Scientist: The target is the mRNA interferase RelE/StbE from Actinomycetes: MKYSFRFTSAAQRQLRSIERATAMRILAALTELGDDPYREDADVKKLSGPSGLYRLRVGNYRVAYQVLDGELLILVVRVGNRREVHRRISSAGAAGPPVR

The starting minibinder is: DREAVENVKFFKSLLKEKYSSKPGYELVSEEFREGEDEVSAILRWLVRNENGELVAEVTVDIYIRLKEIPPIIVIKPAVEVLNQ

Predicted starting complex, target first:
Amino acid sequence: MKYSFRFTSAAQRQLRSIERATAMRILAALTELGDDPYREDADVKKLSGPSGLYRLRVGNYRVAYQVLDGELLILVVRVGNRREVHRRISSAGAAGPPVR
Amino acid sequence: DREAVENVKFFKSLLKEKYSSKPGYELVSEEFREGEDEVSAILRWLVRNENGELVAEVTVDIYIRLKEIPPIIVIKPAVEVLNQ
């Protein structure tokens, strides 16, 4: 596996709060990205906007992460169910301020 | 540092289970160290093929450096492919 992993404090707490079997599935999917974080067979989407984040989908859960190619590092920023992660990431990735 | 120990043990437990469930993987080393500057765990497996031949050695190093703020868990897996 080429890439090392770092987990932010938020991601650590979020992963610890998840059912163990699900946390295992999330971690397994993340380690597969460690061989090639740009593999096309992973359920990954690059989030729009200046964040530079990617989203990995695992069942009802989403993992937000950043890839630091120069350091061979995957930084896991957030882990949450699809409603919580999508709401926050979509807001952060929205183009410009809201139109009124 | 109690939180650091708990976090390292949490990831150690998950990674131990993940790799030990893979076919041909035999856990041969499980270490945990709580030092002044670092909490760490090291897991090591021997990997055998269907014929029982040793084909790889897998090591997973899990650590948190206590002087870093915020404290961040690092997971470094390594695979050494062995010649047949």
């Amino acid at each position: 596996m080429k890439y090392s992993f770092r987990f932010t404090s938020a991601a650590q707490r979020q992963l610890r709060s998840i059912e163990r079997a699900t946390a295992m599935r999330i971690l397994a999917a993340l380690t597969e990205l460690g061989d090639d974080p740009y593999r096309e067979d992973a359920d990954v989407k690059k989030l729009s906007g200046p964040s530079g984040l990617y989203r990995l989908r695992v069942g009802n859960y989403r993992v937000a992460y950043q890839v630091l190619d120069g350091e061979l590092l995957i930084l896991v920023v957030r882990v949450g169910n699809r409603r919580e992660v999508h709401r926050r990431i979509s807001s952060a990735g929205a183009a410009g301020p809201p139109v009124r | 540092d109690r939180e650091a120990v708990e976090n390292v043990k949490f990831f150690k437990s998950l990674l131990k289970e993940k790799y030990s469930s893979k076919p041909g993987y035999e856990l041969v080393s499980e270490e945990f160290r709580e030092g002044e500057d670092e909490v760490s765990a090291i897991l090591r497996w021997l990997v055998r093929n269907e014929n029982g031949e040793l084909v790889a050695e897998v090591t997973v190093d899990i650590y948190i450096r206590l002087k870093e703020i915020p404290p961040i868990i690092v997971i470094k897996p390594a695979v050494e492919v062995l010649n047949q």

Colleague: Every structure and outcome here is predicted by a model, and none is measured.

Scientist: Does the binder's Val74→Met variant retain less affinity than the start?

Colleague: No, it is predicted to retain about the same, so valine stays. On the binder's fourth strand, Val74 rests against target Arg6. Methionine keeps that contact and reaches target Leu73, and salt bridges appear elsewhere, with no evident benefit.

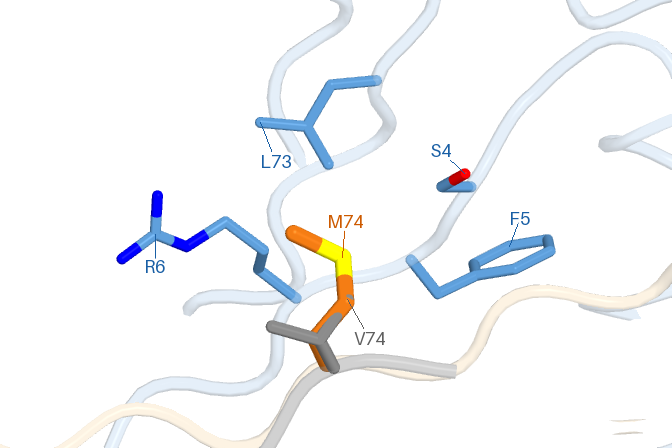
Val74→Met is shown with target Arg6 and Leu73, the old side chain in gray, the new in orange and the target's residues in blue. The close-ups each come from a single predicted structure, whose polar contacts are dashed; the text counts only contacts that most of the models share.

Scientist: Is Ile72→Gln likely to make the binder stickier?

Colleague: Yes, it is predicted to be far stickier, and the change is kept. In this binder loop, isoleucine lies against target Arg6 and Phe7. Glutamine still touches Phe7 but hydrogen-bonds to Arg6, which also gains a salt bridge from binder Glu68. A polar amide probably suits that charged neighbour better than a hydrocarbon does.

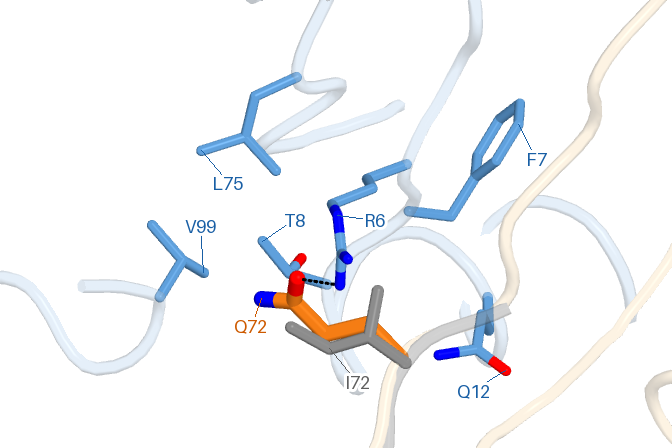
Ile72→Gln is shown with target Arg6, Phe7 and Thr8.

Scientist: Does Phe10→Tyr improve complementarity at the interface?

Colleague: No, predicted binding is essentially unchanged, so phenylalanine stays. From the binder's first helix, either ring covers target Leu15 and Arg16. Tyrosine adds a hydrogen bond to that leucine's backbone, which may only repay the cost of taking its hydroxyl out of water.

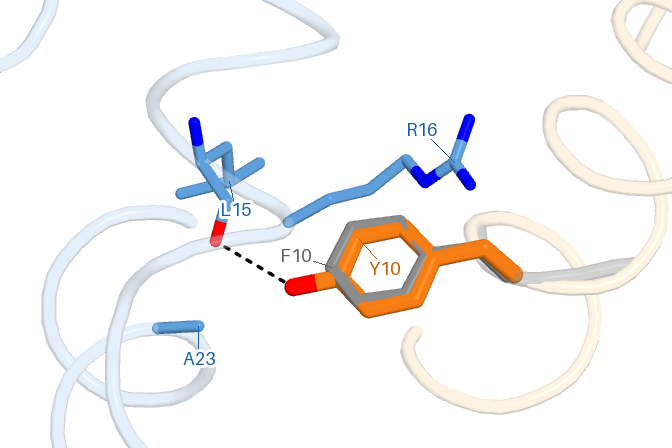
Phe10→Tyr is shown with target Leu15, Arg16 and Ala23.

Scientist: Can the Leu14→Val variant out-bind the best design so far?

Colleague: No, it falls short in the predictions. Leu14, also on the first helix, spans target Arg20, Met24 and Leu27, and the shorter valine loses Arg20. Valine also branches next to the backbone, which helices tolerate poorly, so both reach and shape may matter.

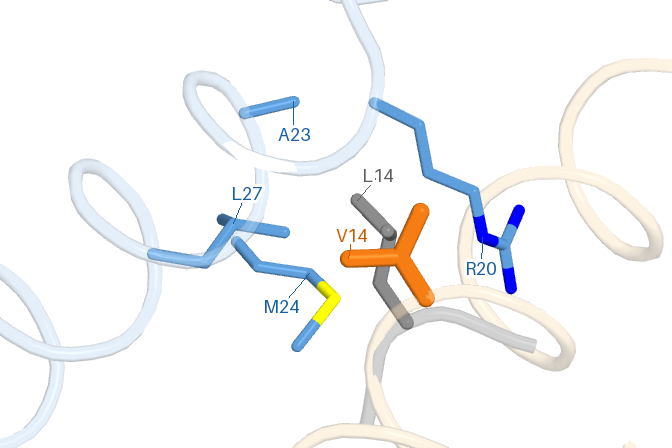
Leu14→Val is shown with target Arg20, Met24 and Leu27.

Scientist: Does Glu17→Tyr make this a better binder?

Colleague: No, it is predicted to be little different, and glutamate stays. Both residues lean from the first helix onto target Met24, but tyrosine gives up a salt bridge to target Arg20. Binder Lys18 and Lys22 gain bridges to target Glu32, which might compensate.

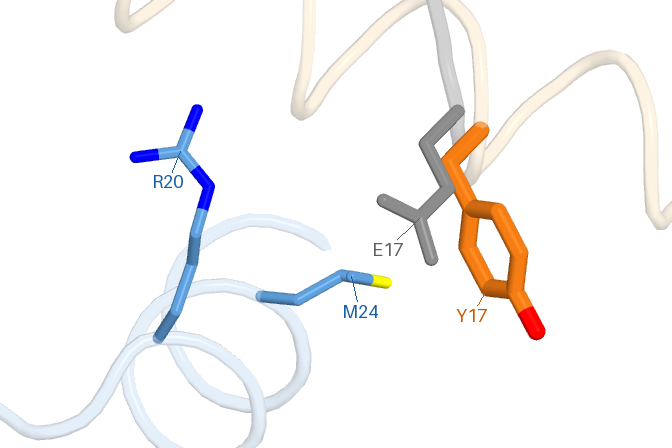
Glu17→Tyr is shown with target Arg20 and Met24.

Scientist: Does the Glu6→Asn variant retain less affinity than the best design so far?

Colleague: No, its expected affinity is about the same, and the change is set aside. In this design, the first helix's Glu6 only grazes target Arg16, as does asparagine, so there seems little to lose.

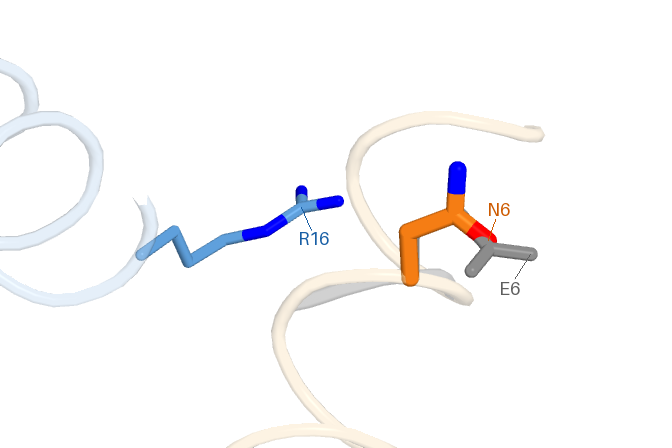
Glu6→Asn is shown with target Arg16.

Scientist: Is Leu15→Met likely to make the binder stickier?

Colleague: No, binding is expected to stay much the same, so leucine remains. The binder's Leu15, on the first helix, meets target Leu27. Methionine reaches target Thr31 as well, but either hydrophobic side chain appears adequate.

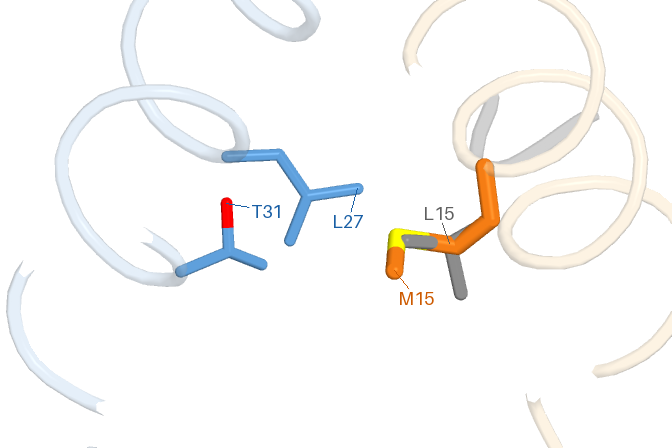
Binder Leu15→Met is shown with target Leu27 and Thr31.

Scientist: Does Phe11→Ile improve the fit to the target?

Colleague: No, predicted binding is far worse. Phe11 projects from the first helix against target Phe7, Gln12 and Leu15, spanning a strand and a helix. The isoleucine variant cannot be placed reliably, so its contacts are unknown. A smaller, branched side chain presumably cannot fill the ring's space.

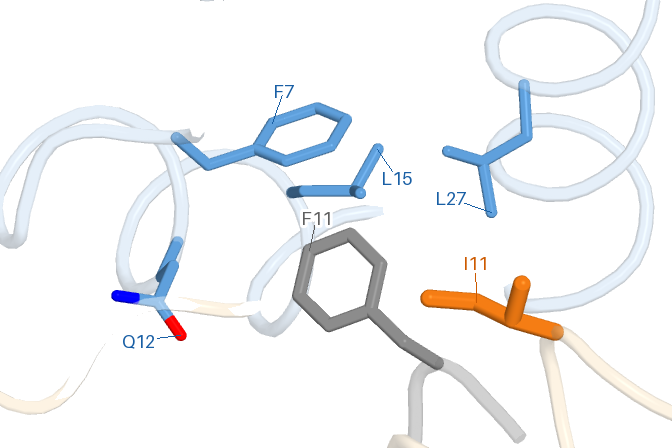
Phe11→Ile is shown with target Phe7, Gln12 and Leu15.

Scientist: Can the Phe10→Val variant out-bind the best design so far?

Colleague: No, it is predicted to fall far short. No dependable bound arrangement emerges with valine. Since tyrosine is tolerated here, the likely problem is losing a broad ring over target Leu15 and Arg16.

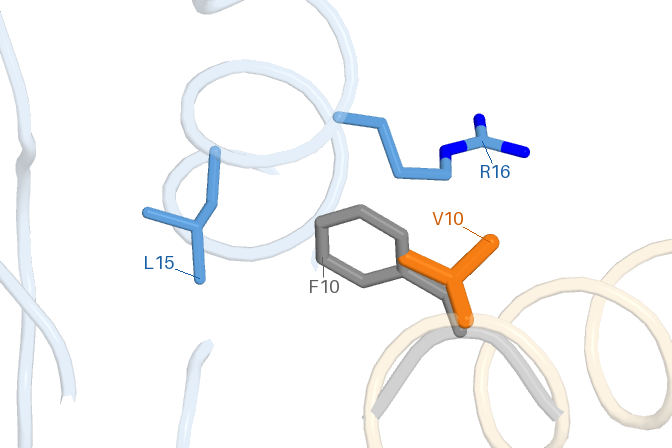
Phe10→Val is shown with target Leu15 and Arg16.

Scientist: Does Pro71→Val make this a better binder?

Colleague: No, the two are modelled as about equal, so proline stays. This loop residue brushes target Ser9 and Gln12, while valine makes a backbone hydrogen bond to Ser9. Such a bond need not depend on the side chain, which may explain the tie.

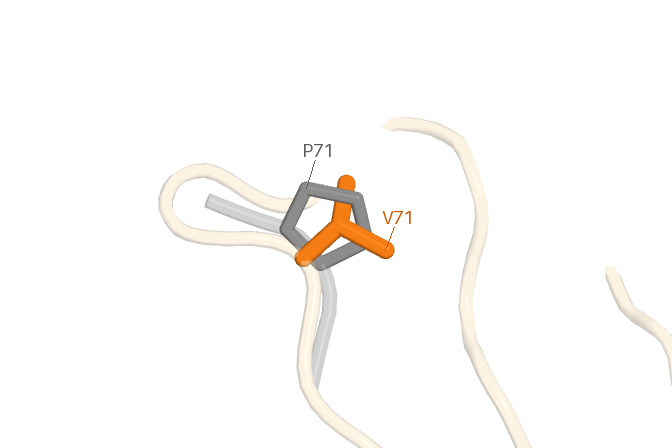
Pro71→Val is shown with no target residue near enough to draw.

Scientist: Does the Phe10→Gln variant retain less affinity than the best design so far?

Colleague: Yes, far less by prediction, and where it would sit is uncertain. Glutamine is longer than valine and more comfortable in a helix, yet it also fails to replace phenylalanine. That suggests target Leu15 and Arg16 favor a flat, largely nonpolar face.

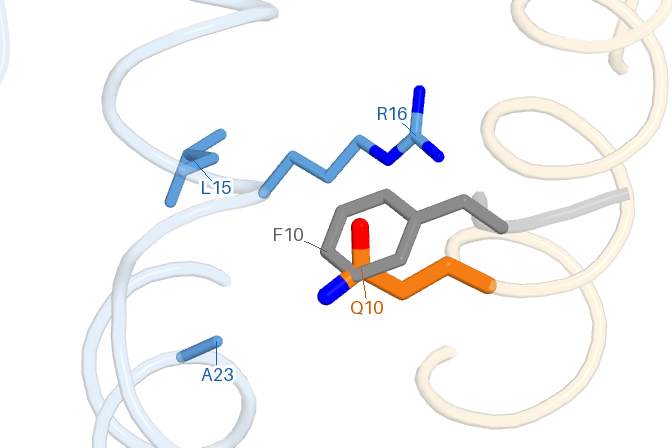
Phe10→Gln is shown with target Leu15, Arg16 and Ala23.

Scientist: Is Asn7→Thr likely to make the binder stickier?

Colleague: Yes, it is predicted to be stickier, and Thr7 is carried forward with Gln72. On the first helix, asparagine hydrogen-bonds to target Gln12 and Arg16. Threonine keeps a bond to Arg16 and nestles against Gln12 instead. Its pairing of a hydroxyl with a methyl group may suit this partly polar spot.

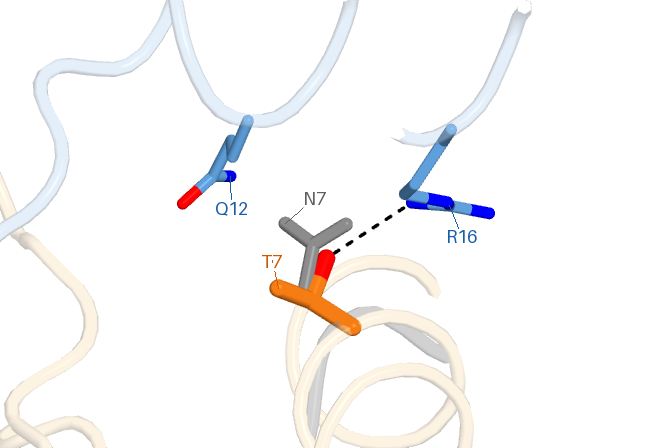
Asn7→Thr is shown with target Gln12 and Arg16.

Scientist: With Thr7 in place, does Leu14→Val improve complementarity?

Colleague: No, computed binding worsens again. Leucine now touches target Arg20, Ala23, Met24 and Leu27, whereas valine reaches only Met24 and Leu27. Both rounds suggest that this position needs leucine's reach.

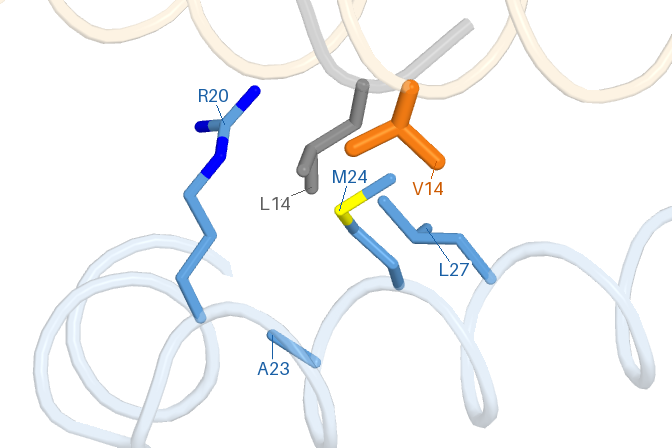
Leu14→Val is shown with target Arg20, Ala23, Met24 and Leu27.

Scientist: Can the Ile73→Glu variant out-bind the best design so far?

Colleague: No, its predicted binding is far weaker. Ile73, on the fourth strand, pairs backbone to backbone with target Phe7 and presses against it too. Glutamate holds no lasting contact, and the binder sits differently. Putting a charge beside that ring probably disrupts the strand pairing.

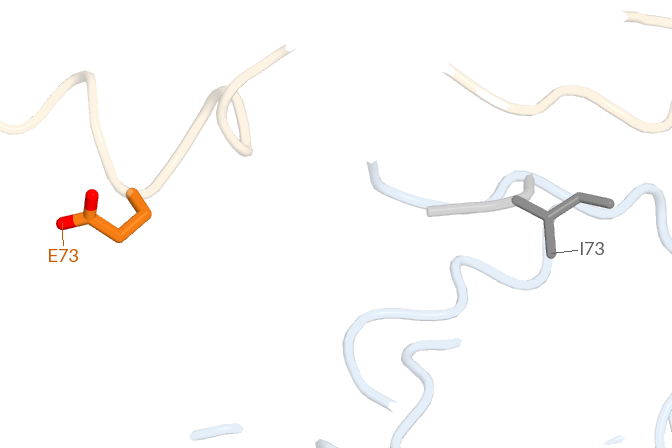
Ile73→Glu is shown with the old binder laid onto the new pose and no target residue near enough to draw.

Scientist: Does Glu3→Ser make this a better binder?

Colleague: No, a worse one by prediction. Early in the first helix, Glu3 only skims target Gln12 and Arg16, and serine skims just Arg16. These contacts don't explain the drop, though longer-range attraction to the target's arginines might contribute.

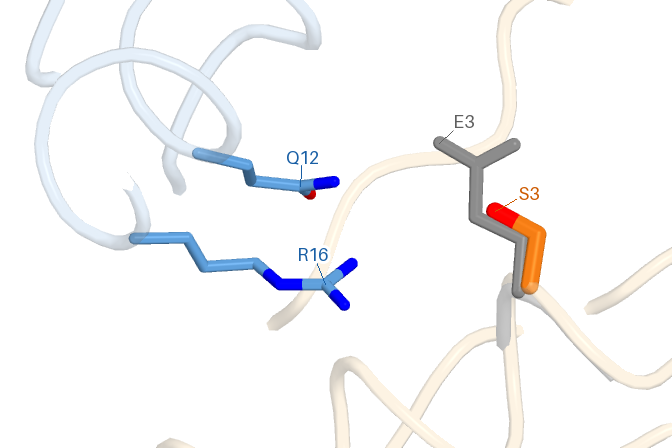
Glu3→Ser is shown with target Gln12 and Arg16.

Scientist: Does the Ile73→Leu variant retain less affinity than the best design so far?

Colleague: No, it is predicted to hold more, and the change is kept. Leucine preserves both the backbone pairing and the packing with target Phe7. It also reaches target Gln12, which binder Phe11 stops touching. Unlike glutamate it keeps the site nonpolar, and its branching may fit better than isoleucine's.

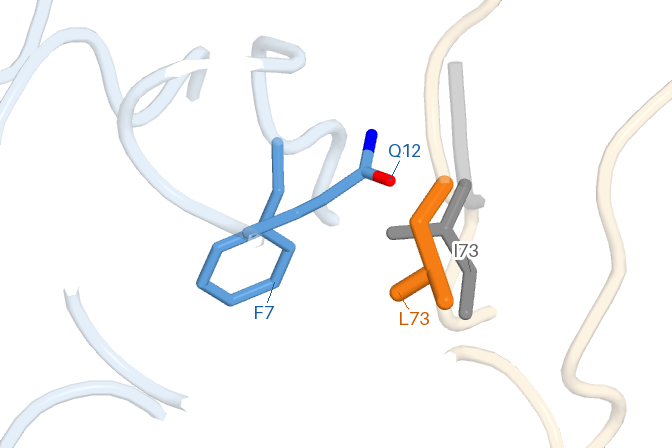
Ile73→Leu is shown with target Phe7 and Gln12.

Scientist: On that design, is Phe10→Val likely to make the binder stickier?

Colleague: No, it is expected to be less sticky, though the loss is milder than before. Valine leaves target Leu15 and scarcely reaches target Arg16. Binder Glu3 and Glu6 gain contacts with that arginine, but apparently cannot make up for the ring.

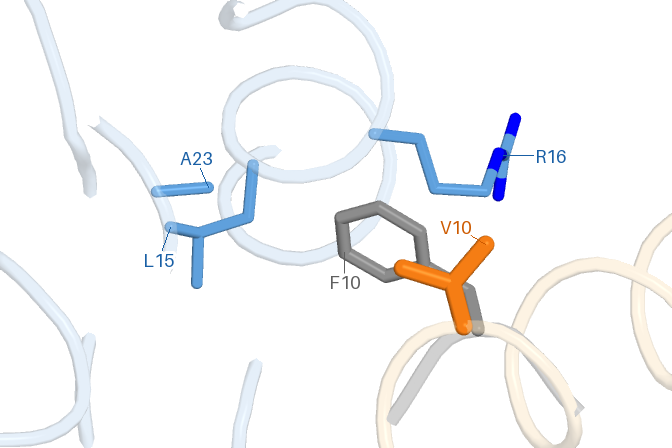
Phe10→Val is shown with target Leu15, Arg16 and Ala23.

Scientist: Which design ranks highest overall?

Colleague: The one carrying Asn7→Thr/Ile72→Gln/Ile73→Leu, which is predicted to bind far better than the start, with a confidently modelled interface. Its sequence is: DREAVETVKFFKSLLKEKYSSKPGYELVSEEFREGEDEVSAILRWLVRNENGELVAEVTVDIYIRLKEIPPQLVIKPAVEVLNQ

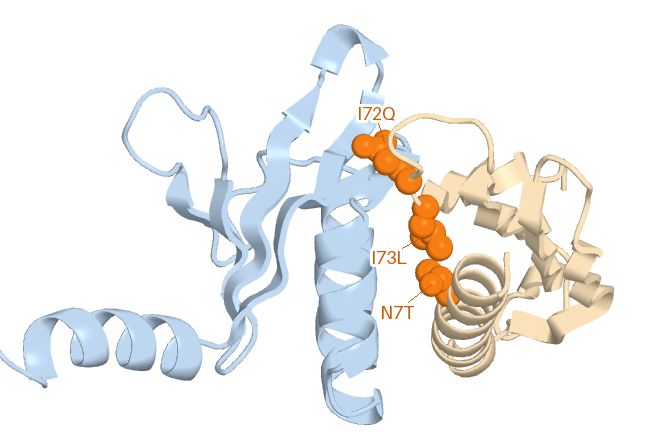
The whole complex is shown with the target in pale blue, the binder in pale orange and the side chains of Asn7→Thr/Ile72→Gln/Ile73→Leu as orange spheres.

Scientist: So what does this target want from a binder?

Colleague: The predictions favor a helix lying across the target's helices, alongside a strand whose residues 73 and 75 pair with the backbone of target Phe7 and Phe5.

On the binder's helix, they favor an aromatic ring at 10, phenylalanine at 11 and leucine at 14, together covering the surface around target Phe7, Leu15, Met24 and Leu27. Threonine is preferred to asparagine at binder position 7, and glutamate to serine at 3, for less clear reasons. Around the strand, they favor leucine at 73 and a hydrogen-bonding glutamine at 72, facing target Arg6.

Binder positions 6, 15, 17, 71 and 74 each tolerate the one alternative tried, and an extra contact alone does not ensure better predicted binding. The changes to avoid are replacing the rings at 10 or 11 with smaller nonaromatic side chains, shortening 14 to valine, and putting a negative charge at 73.